The target was a STAS domain-containing protein from Actinomycetes.

Target sequence: MNTITTLNGTTATITVRGDIDFDTLPPLRAATDVLPAHVTGLLWDLNHTLFMDIAGLHLLFAPTPPDRPDRRVTVTGLRPQPLRLLRLAAETNPAAFPLDRLLCGSR

Starting nanobody, numbered sequentially along the chain: EVQLVESGGGLVQPGGSLTLSCAASGFTFSLYDMAWYRQAPGKKRELVAYIIDGGRASYMKSVKGRFTISRDNAKNSVYLQMNSLRAEDTAVYYCAAWDLETGRSYWGQGTLVTVSS

Here is the predicted structure of the unmutated complex.
């Protein structure tokens, strides 16, 4: 698993190549932690992510810590399995997993 | 009609083990992703484990390494092996199925697991 981060104004795009699972989460969190403070939008490009486990939900929906800039998190390029997992999680707890906000900005 | 029936719940001591079963009928089982959810009293239902048609599984953090989800497509069944049980695992456990073609979901009635001395 590797990532490519691009900055465009106040938006960062993190492109993920590989699976999102328990072993790959630490480098993914590190990629968000190093983003500049002026970044207010974070777009995850998951077009090359064929599998996401339940731990990936916490990456996409984690609340902003009080000592970090608040960022709008969206996603693009959802493959069939990650989309299904997101829908399953949102079905029973839509307040914790506001899927419509995550998808706002997808093509 | 589509039915999911859970079984195998019961009372177990901390550190013990249980196997939950979910028997499915009324649909072609291999066209579904399968999941186990749980709901403790006064809490929201949460996704515990998820298994795709090809058998790759994922787990919530608190159960990873202790729980194993598996499926037997020939028997139209999904299982949750629960080891090293803790009091916080006490909940009603629900089997769920997700239709890969239509996006429809189906739910069982639940089976109670109580972990207590």
């Amino acid at each position: 698993m590797n990532t490519i981060t691009t900055l465009n104004g106040t938006t960062a795009t993190i492109t993920v190549r590989g699976d999102i699972d328990f072993d790959t989460l630490p480098p993914l969190r590190a990629a968000t932690d190093v983003l500049p403070a002026h970044v207010t939008g974070l777009l995850w490009d998951l077009n090359h992510t064929l599998f996401m486990d339940i731990a990936g939900l916490h990456l996409l929906f984690a609340p902003t810590p009080p000592d970090r800039p608040d960022r709008r998190v969206t996603v693009t390029g959802l493959r069939p399995q990650p989309l299904r997992l997101l829908r399953l999680a949102a079905e029973t707890n839509p307040a914790a997993f506001p899927l419509d906000r995550l998808l706002c900005g997808s093509r | 009609e589509v039915q999911l029936v859970e079984s195998g719940g019961g009372l177990v001591q901390p550190g013990g083990s249980l196997t939950l079963s979910c028997a499915a009928s009324g649909f072609t089982f291999s066209l579904y992703d399968m999941a186990w959810y749980r709901q403790a009293p006064g809490k929201k239902r949460e996704l515990v484990a998820y298994i795709i048609d090809g058998g790759r599984a994922s787990y919530m953090k608190s159960v990873k390494g202790r729980f194993t989800i598996s499926r037997d497509n020939a028997k139209n069944s999904v299982y949750l092996q629960m080891n090293s049980l803790r009091a916080e695992d006490t909940a009603v456990y629900y089997c769920a199925a997700w239709d890969l073609e239509t996006g429809r979901s189906y739910w069982g009635q639940g089976t109670l697991v109580t972990v207590s001395s």

All structures and outcomes below were computed, and they remain plausible predictions that no measurement has checked.

## Mutant 1: R56->I

The starting nanobody served as the first template. Its R56, in CDR2, formed a salt bridge with target D19 and lay against target F51, and was changed to isoleucine. The modelled interface deteriorated sharply, and the template was kept. The mutant could not be placed reliably on the target. Isoleucine is short and uncharged, so the likely cause was the loss of the pairing with D19.

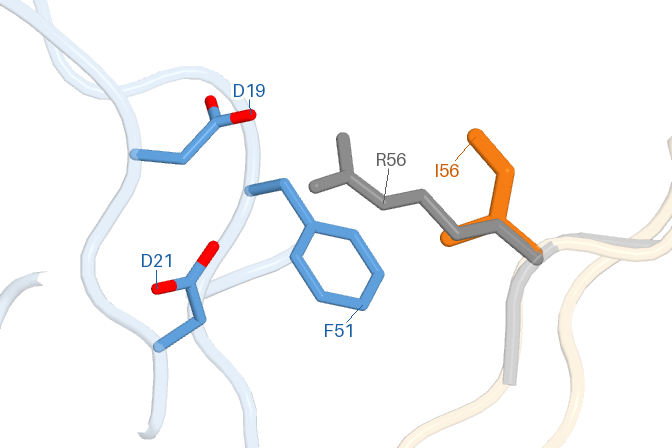
R56->I laid onto the template's pose, with the old side chain gray, the new one orange and target D19, D21 and F51 blue. Throughout, dashed lines are the polar contacts of just the one model drawn; the description keeps to bonds found in a majority of the models.

## Mutant 2: I52->T and L100->T

Threonine replaced both I52 in CDR2, which grazed target Q81 and R84, and L100 in CDR3, which rested on target R84. This mutant was superior by the score and became the template. T52 lightly touched target F51 and Q81, T100 kept the contact with R84, and binder Y50 stopped packing against Q81. Smaller, more polar side chains may have suited this polar patch, but the contacts showed no clear gain, and neither change was tested alone.

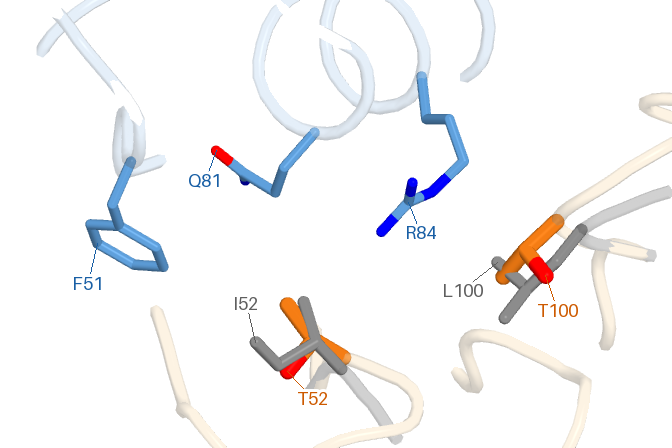
I52->T and L100->T beside target F51, Q81 and R84.

## Mutant 3: R56->V and W98->Y

Binder R56, the partner of target D19 and F51, became valine. In CDR3, tyrosine replaced W98, which lay against target L88 and E91 and hydrogen-bonded to the latter. By the score the pair was far inferior to the template. No dependable binding position emerged. The missing arginine was the likelier cause, since a similar change at position 56 had been enough by itself in mutant 1.

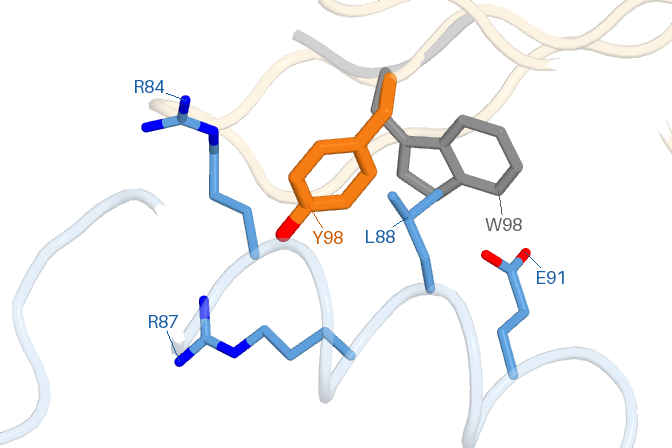
W98->Y laid onto the template's pose, near target R84, R87, L88 and E91.

## Mutant 4: S58->G and W98->Y

S58 in CDR2, which sat against target D53 and I54 and hydrogen-bonded to the I54 backbone, became glycine. W98, next to target L88 and E91, again became tyrosine. The result was about level by the score, so the template stayed.

G58 only brushed target F51, D53 and I54, while Y98 leaned on target R84 and L88. Binder Y50 regained its contact with target Q81, and the backbone of binder Y59 hydrogen-bonded to target D53. These gains may have offset the lost hydrogen bonds. That tyrosine was tolerated here also pointed to R56->V as the trouble in mutant 3.

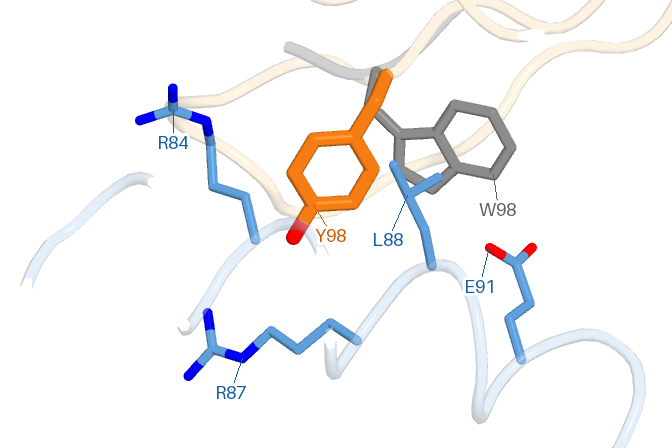
W98->Y among target R84, R87, L88 and E91.

## Mutant 5: D33->Y and Y59->T

D33 in CDR1 lay against target R84 and formed a salt bridge with it, whereas Y59 in CDR2 only skimmed target I54 and A55. Changing them to tyrosine and threonine, respectively, made the modelled interface deteriorate severely. The complex was too uncertain for contacts to be read. Trading the acid opposite R84 for a bulky neutral ring probably mattered more, although the two effects were not separated.

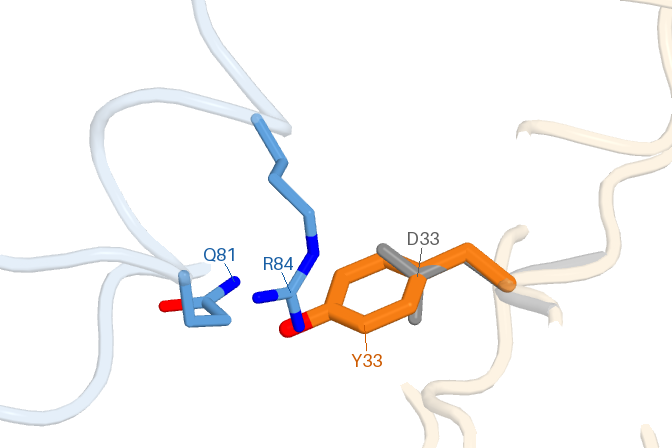
D33->Y laid onto the template's pose, with target Q81 and R84.

## Mutant 6: Y50->M

Methionine replaced Y50 in CDR2, whose ring was set against I54, L85 and L88 on the target's helices. This single change left the mutant far inferior by the score, with no trustworthy placement on the target. Methionine is hydrophobic too, so that property alone seemed insufficient. A broad, rigid ring probably covered this patch in a way that a thin, flexible chain could not.

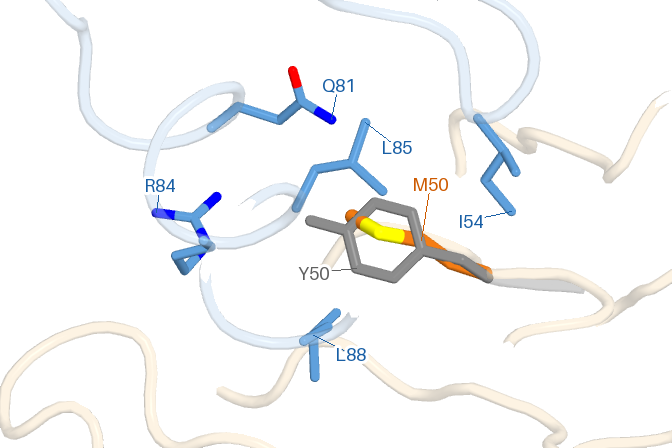
Y50->M with target I54, Q81, R84, L85 and L88.

## Mutant 7: S58->Y

Binder S58, which contacted target D53 and I54 and hydrogen-bonded to the I54 backbone, was changed to tyrosine. A large deterioration of the modelled interface followed, and the nanobody's position became uncertain. Serine sat close to the target's main chain, where a ring probably had no room. The tolerance of glycine in mutant 4 suggested that small size mattered more than the hydroxyl.

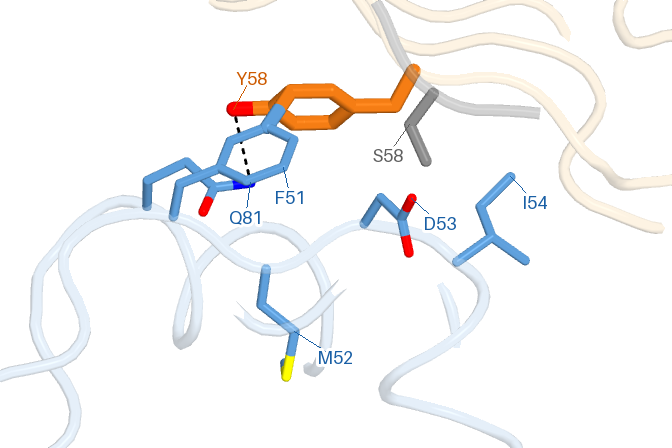
S58->Y beside target F51, M52, D53, I54 and Q81.

## Mutant 8: W98->Y and R104->P

Two CDR3 residues changed together. W98, which touched target L88 and E91, became tyrosine, and R104, which had no lasting target contact, became proline. The mutant was inferior by the score and was not carried forward.

Y98 still met L88 and hydrogen-bonded to E91, though it no longer packed against the glutamate. P104 made no steady contact, and binder L47 gained one with target L88. These shifts did not readily explain the decline. Proline may have constrained the loop unfavorably, but neither change was tested alone.

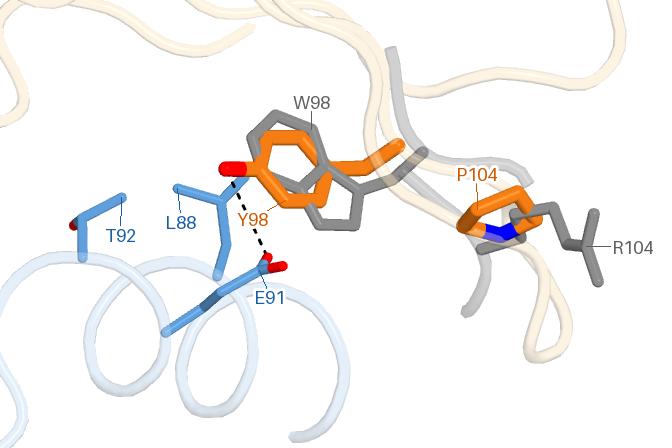
W98->Y and R104->P with target L88, E91 and T92.

## Mutant 9: D33->I and S58->R

Isoleucine took the place of binder D33, the salt-bridge partner of target R84, and arginine took that of binder S58, which lay against target D53 and I54. The score put this mutant far below the template, and no credible complex was predicted. Arginine might have paired with target D53, but it was probably too large for the space, like tyrosine before it. Losing the acid at position 33 could equally have been responsible.

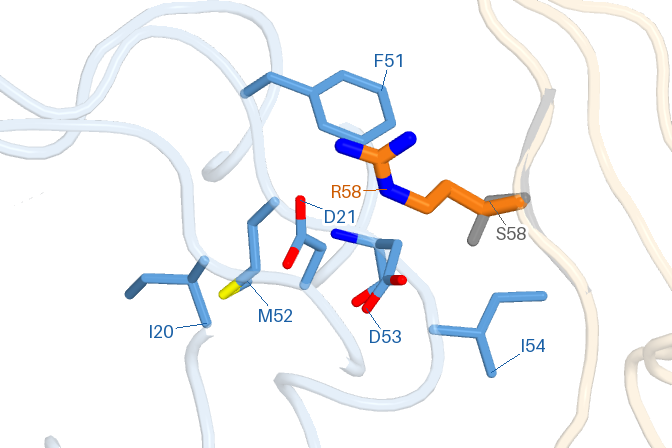
S58->R laid onto the template's pose, near target I20, D21, F51, M52, D53 and I54.

## Mutant 10: D33->Y and T52->L

Binder D33, paired with target R84, became tyrosine, while binder T52, in slight contact with target F51 and Q81, became leucine. The modelled interface deteriorated greatly, leaving no reliable contacts to inspect. Position 52 had held the similarly sized isoleucine at the start, so suspicion fell mainly on D33->Y. Mutants 5 and 9 agreed with that reading, though each also carried a second change.

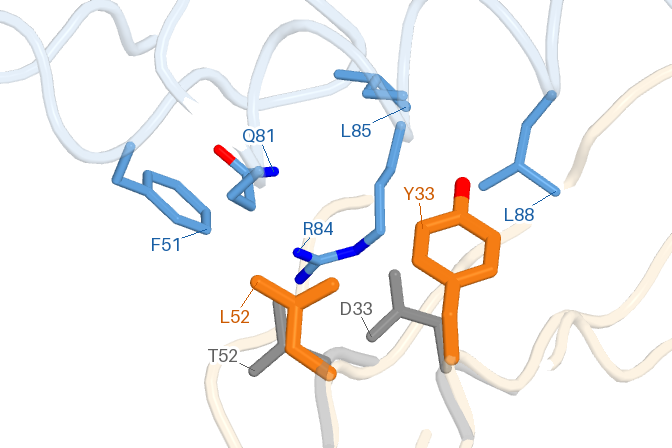
D33->Y and T52->L laid onto the template's pose, with target F51, Q81, R84, L85 and L88.

## Mutant 11: D99->S

D99 in CDR3, which had no consistent contact with the target, was changed to serine. The modelled interface improved, and this mutant became the template, carrying T52, T100 and S99.

S99 itself only grazed target R84. The clearer gains lay in CDR2, where Y50 hydrogen-bonded to target Q81 and T52 settled against target F51 and Q81. The benefit therefore seemed indirect. Removing the aspartate may have let CDR3 adjust and the neighboring loop sit closer to the target.

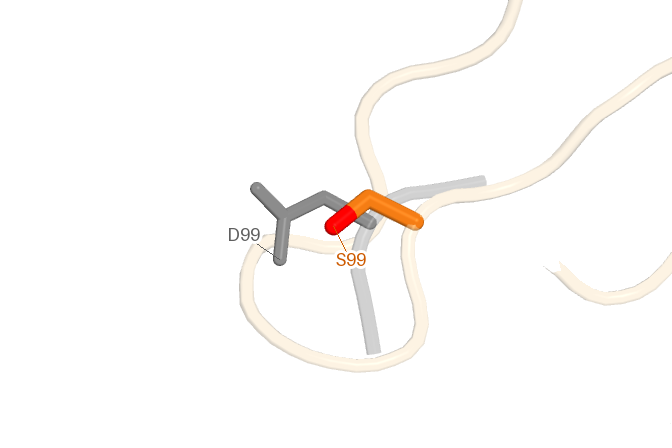
D99->S, with no target residue near enough to be drawn.

## Mutant 12: R56->M

In the new template, R56 still bridged to target D19 and rested on target F51. With methionine in its place, the design was far inferior by the score and had no well-defined position on the target. Methionine preserves much of arginine's length and flexibility and could in principle have lain against F51. The result thus strengthened the inference that the charged tip was what mattered.

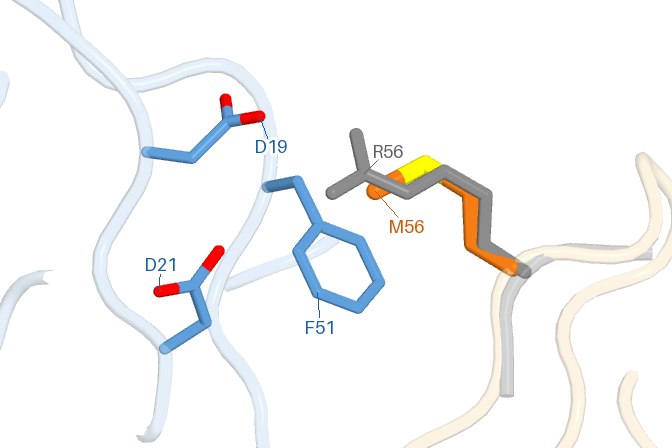
R56->M laid onto the template's pose, beside target D19, D21 and F51.

## Mutant 13: T52->I and R56->L

Binder T52, now packed against target F51 and Q81, returned to isoleucine, and binder R56, in contact with target D19 and F51, became leucine. Together the changes caused a steep deterioration of the modelled interface. No convincing arrangement of the two proteins remained. Since the starting design had accommodated I52, the broken salt bridge was the more plausible explanation.

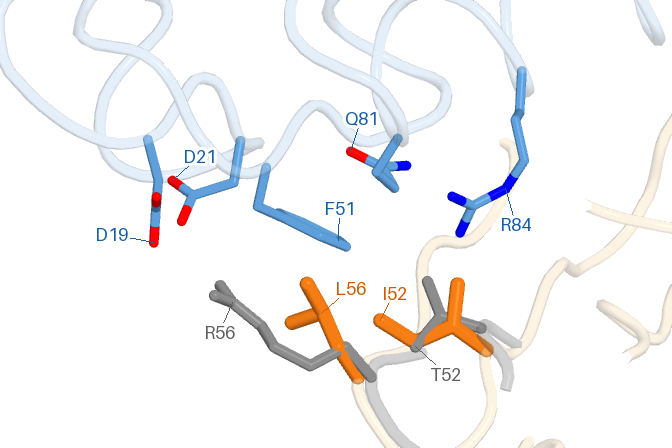
R56->L and T52->I laid onto the template's pose, with target D19, D21, F51, Q81 and R84.

## Mutant 14: R56->F and W98->F

Phenylalanine replaced both binder R56, at target D19 and F51, and binder W98, which rested on target L88 and hydrogen-bonded to target E91. This combination proved far inferior by the score, and its contacts could not be established. Any stacking of the new ring at position 56 on F51 apparently could not make up for the charge. F98 also lacked a side-chain hydrogen-bond donor for E91, but its share of the loss was unknown.

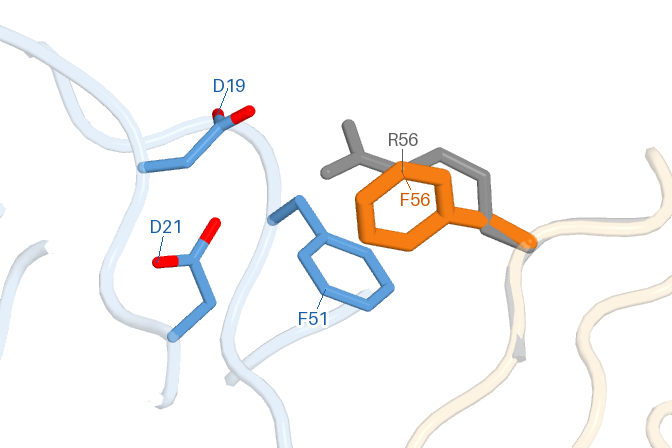
R56->F laid onto the template's pose, near target D19, D21 and F51.

## Mutant 15: Y50->N and S105->I

Binder Y50, which hydrogen-bonded to target Q81 and covered target L85 and L88, became asparagine. S105 in CDR3, hydrogen-bonded to target E91, became isoleucine. The modelled interface deteriorated drastically, and the nanobody could not be positioned with confidence. Asparagine can form hydrogen bonds but offers little surface to two leucines. Loss of the ring was the likely cause, as in mutant 6, though S105->I may have contributed.

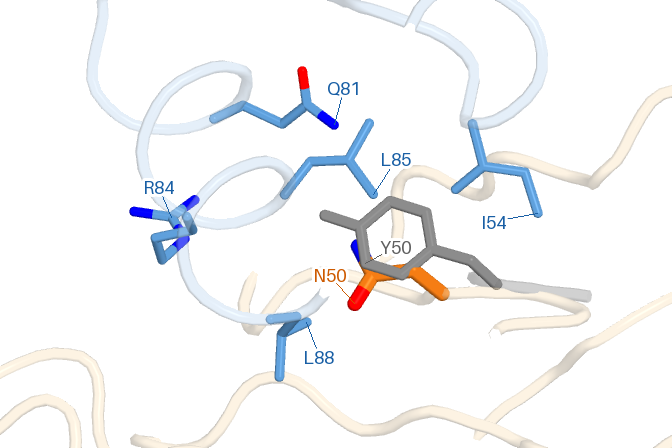
Y50->N among target I54, Q81, R84, L85 and L88.

## Mutant 16: Y59->V and S99->P

Valine replaced binder Y59, which brushed target I54, and proline replaced binder S99, which brushed target R84. By the score this mutant was superior to the template, and both changes were kept.

The new residues made the same faint contacts as the old ones, and binder S105 lost its hydrogen bond to target E91, so the contacts did not account for the gain. Proline might have steadied CDR3 in a useful shape, but its effect could not be separated from that of valine.

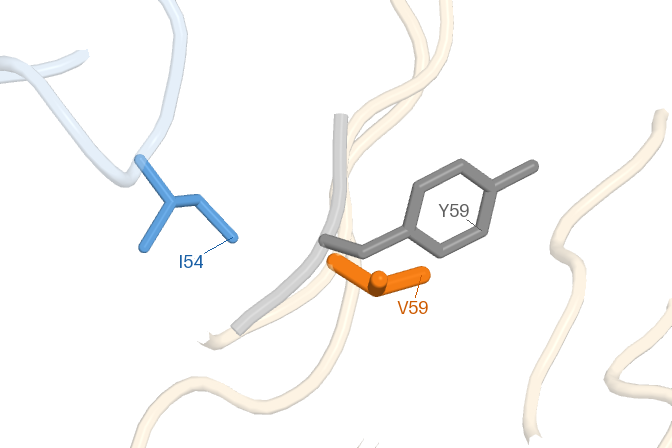
Y59->V beside target I54.

## The resulting design and the target's preferences

Mutant 16 was the best design overall. It differed from the start by I52->T, Y59->V, D99->P and L100->T, was far superior to it by the score, and had a confidently predicted interface.

Final sequence: EVQLVESGGGLVQPGGSLTLSCAASGFTFSLYDMAWYRQAPGKKRELVAYITDGGRASVMKSVKGRFTISRDNAKNSVYLQMNSLRAEDTAVYYCAAWPTETGRSYWGQGTLVTVSS

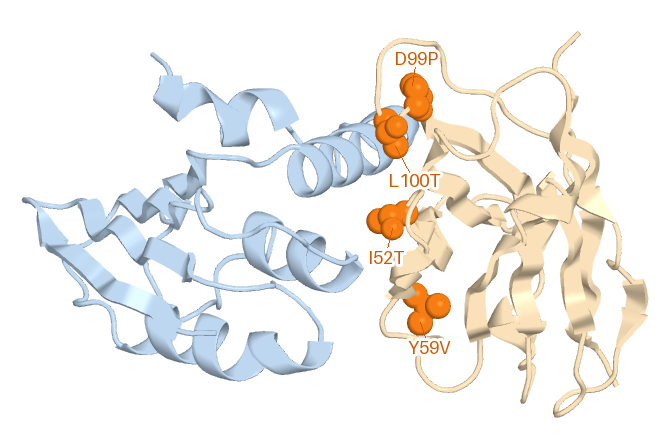
The whole final complex, with the target pale blue, the binder pale orange and the side chains that differ from the start as orange spheres.

The predictions favored a binder that covered the target's hydrophobic I54, L85 and L88 and paired with the charges nearby. Binder Y50 spanned all three residues and hydrogen-bonded to target Q81, and its aromatic ring appeared necessary. Binder R56 supplied a long, positive side chain for target D19 and F51. Target R84 formed salt bridges with binder D33 and the binder's own D53. An acid was favored at position 33, although that evidence came only from double mutants.

Binder position 58 called for a small residue, with serine reaching the backbone of target I54. W98 lay against target L88 and E91, and tyrosine there was tolerated in one combination but showed no advantage. The framework also took part, though its positions were never varied: L47 met target I54 and L88, Y37 hydrogen-bonded to the L88 backbone, Y37 and W107 touched target T92, and K64 rested on target F22.

The predicted gains came from around these anchors, with threonines at binder positions 52 and 100, serine at 99, and then proline at 99 together with valine at 59. The predictions argued against hydrophobic replacements for R56, giving up the ring of Y50, adding bulk at position 58 and, less certainly, removing the charge of D33.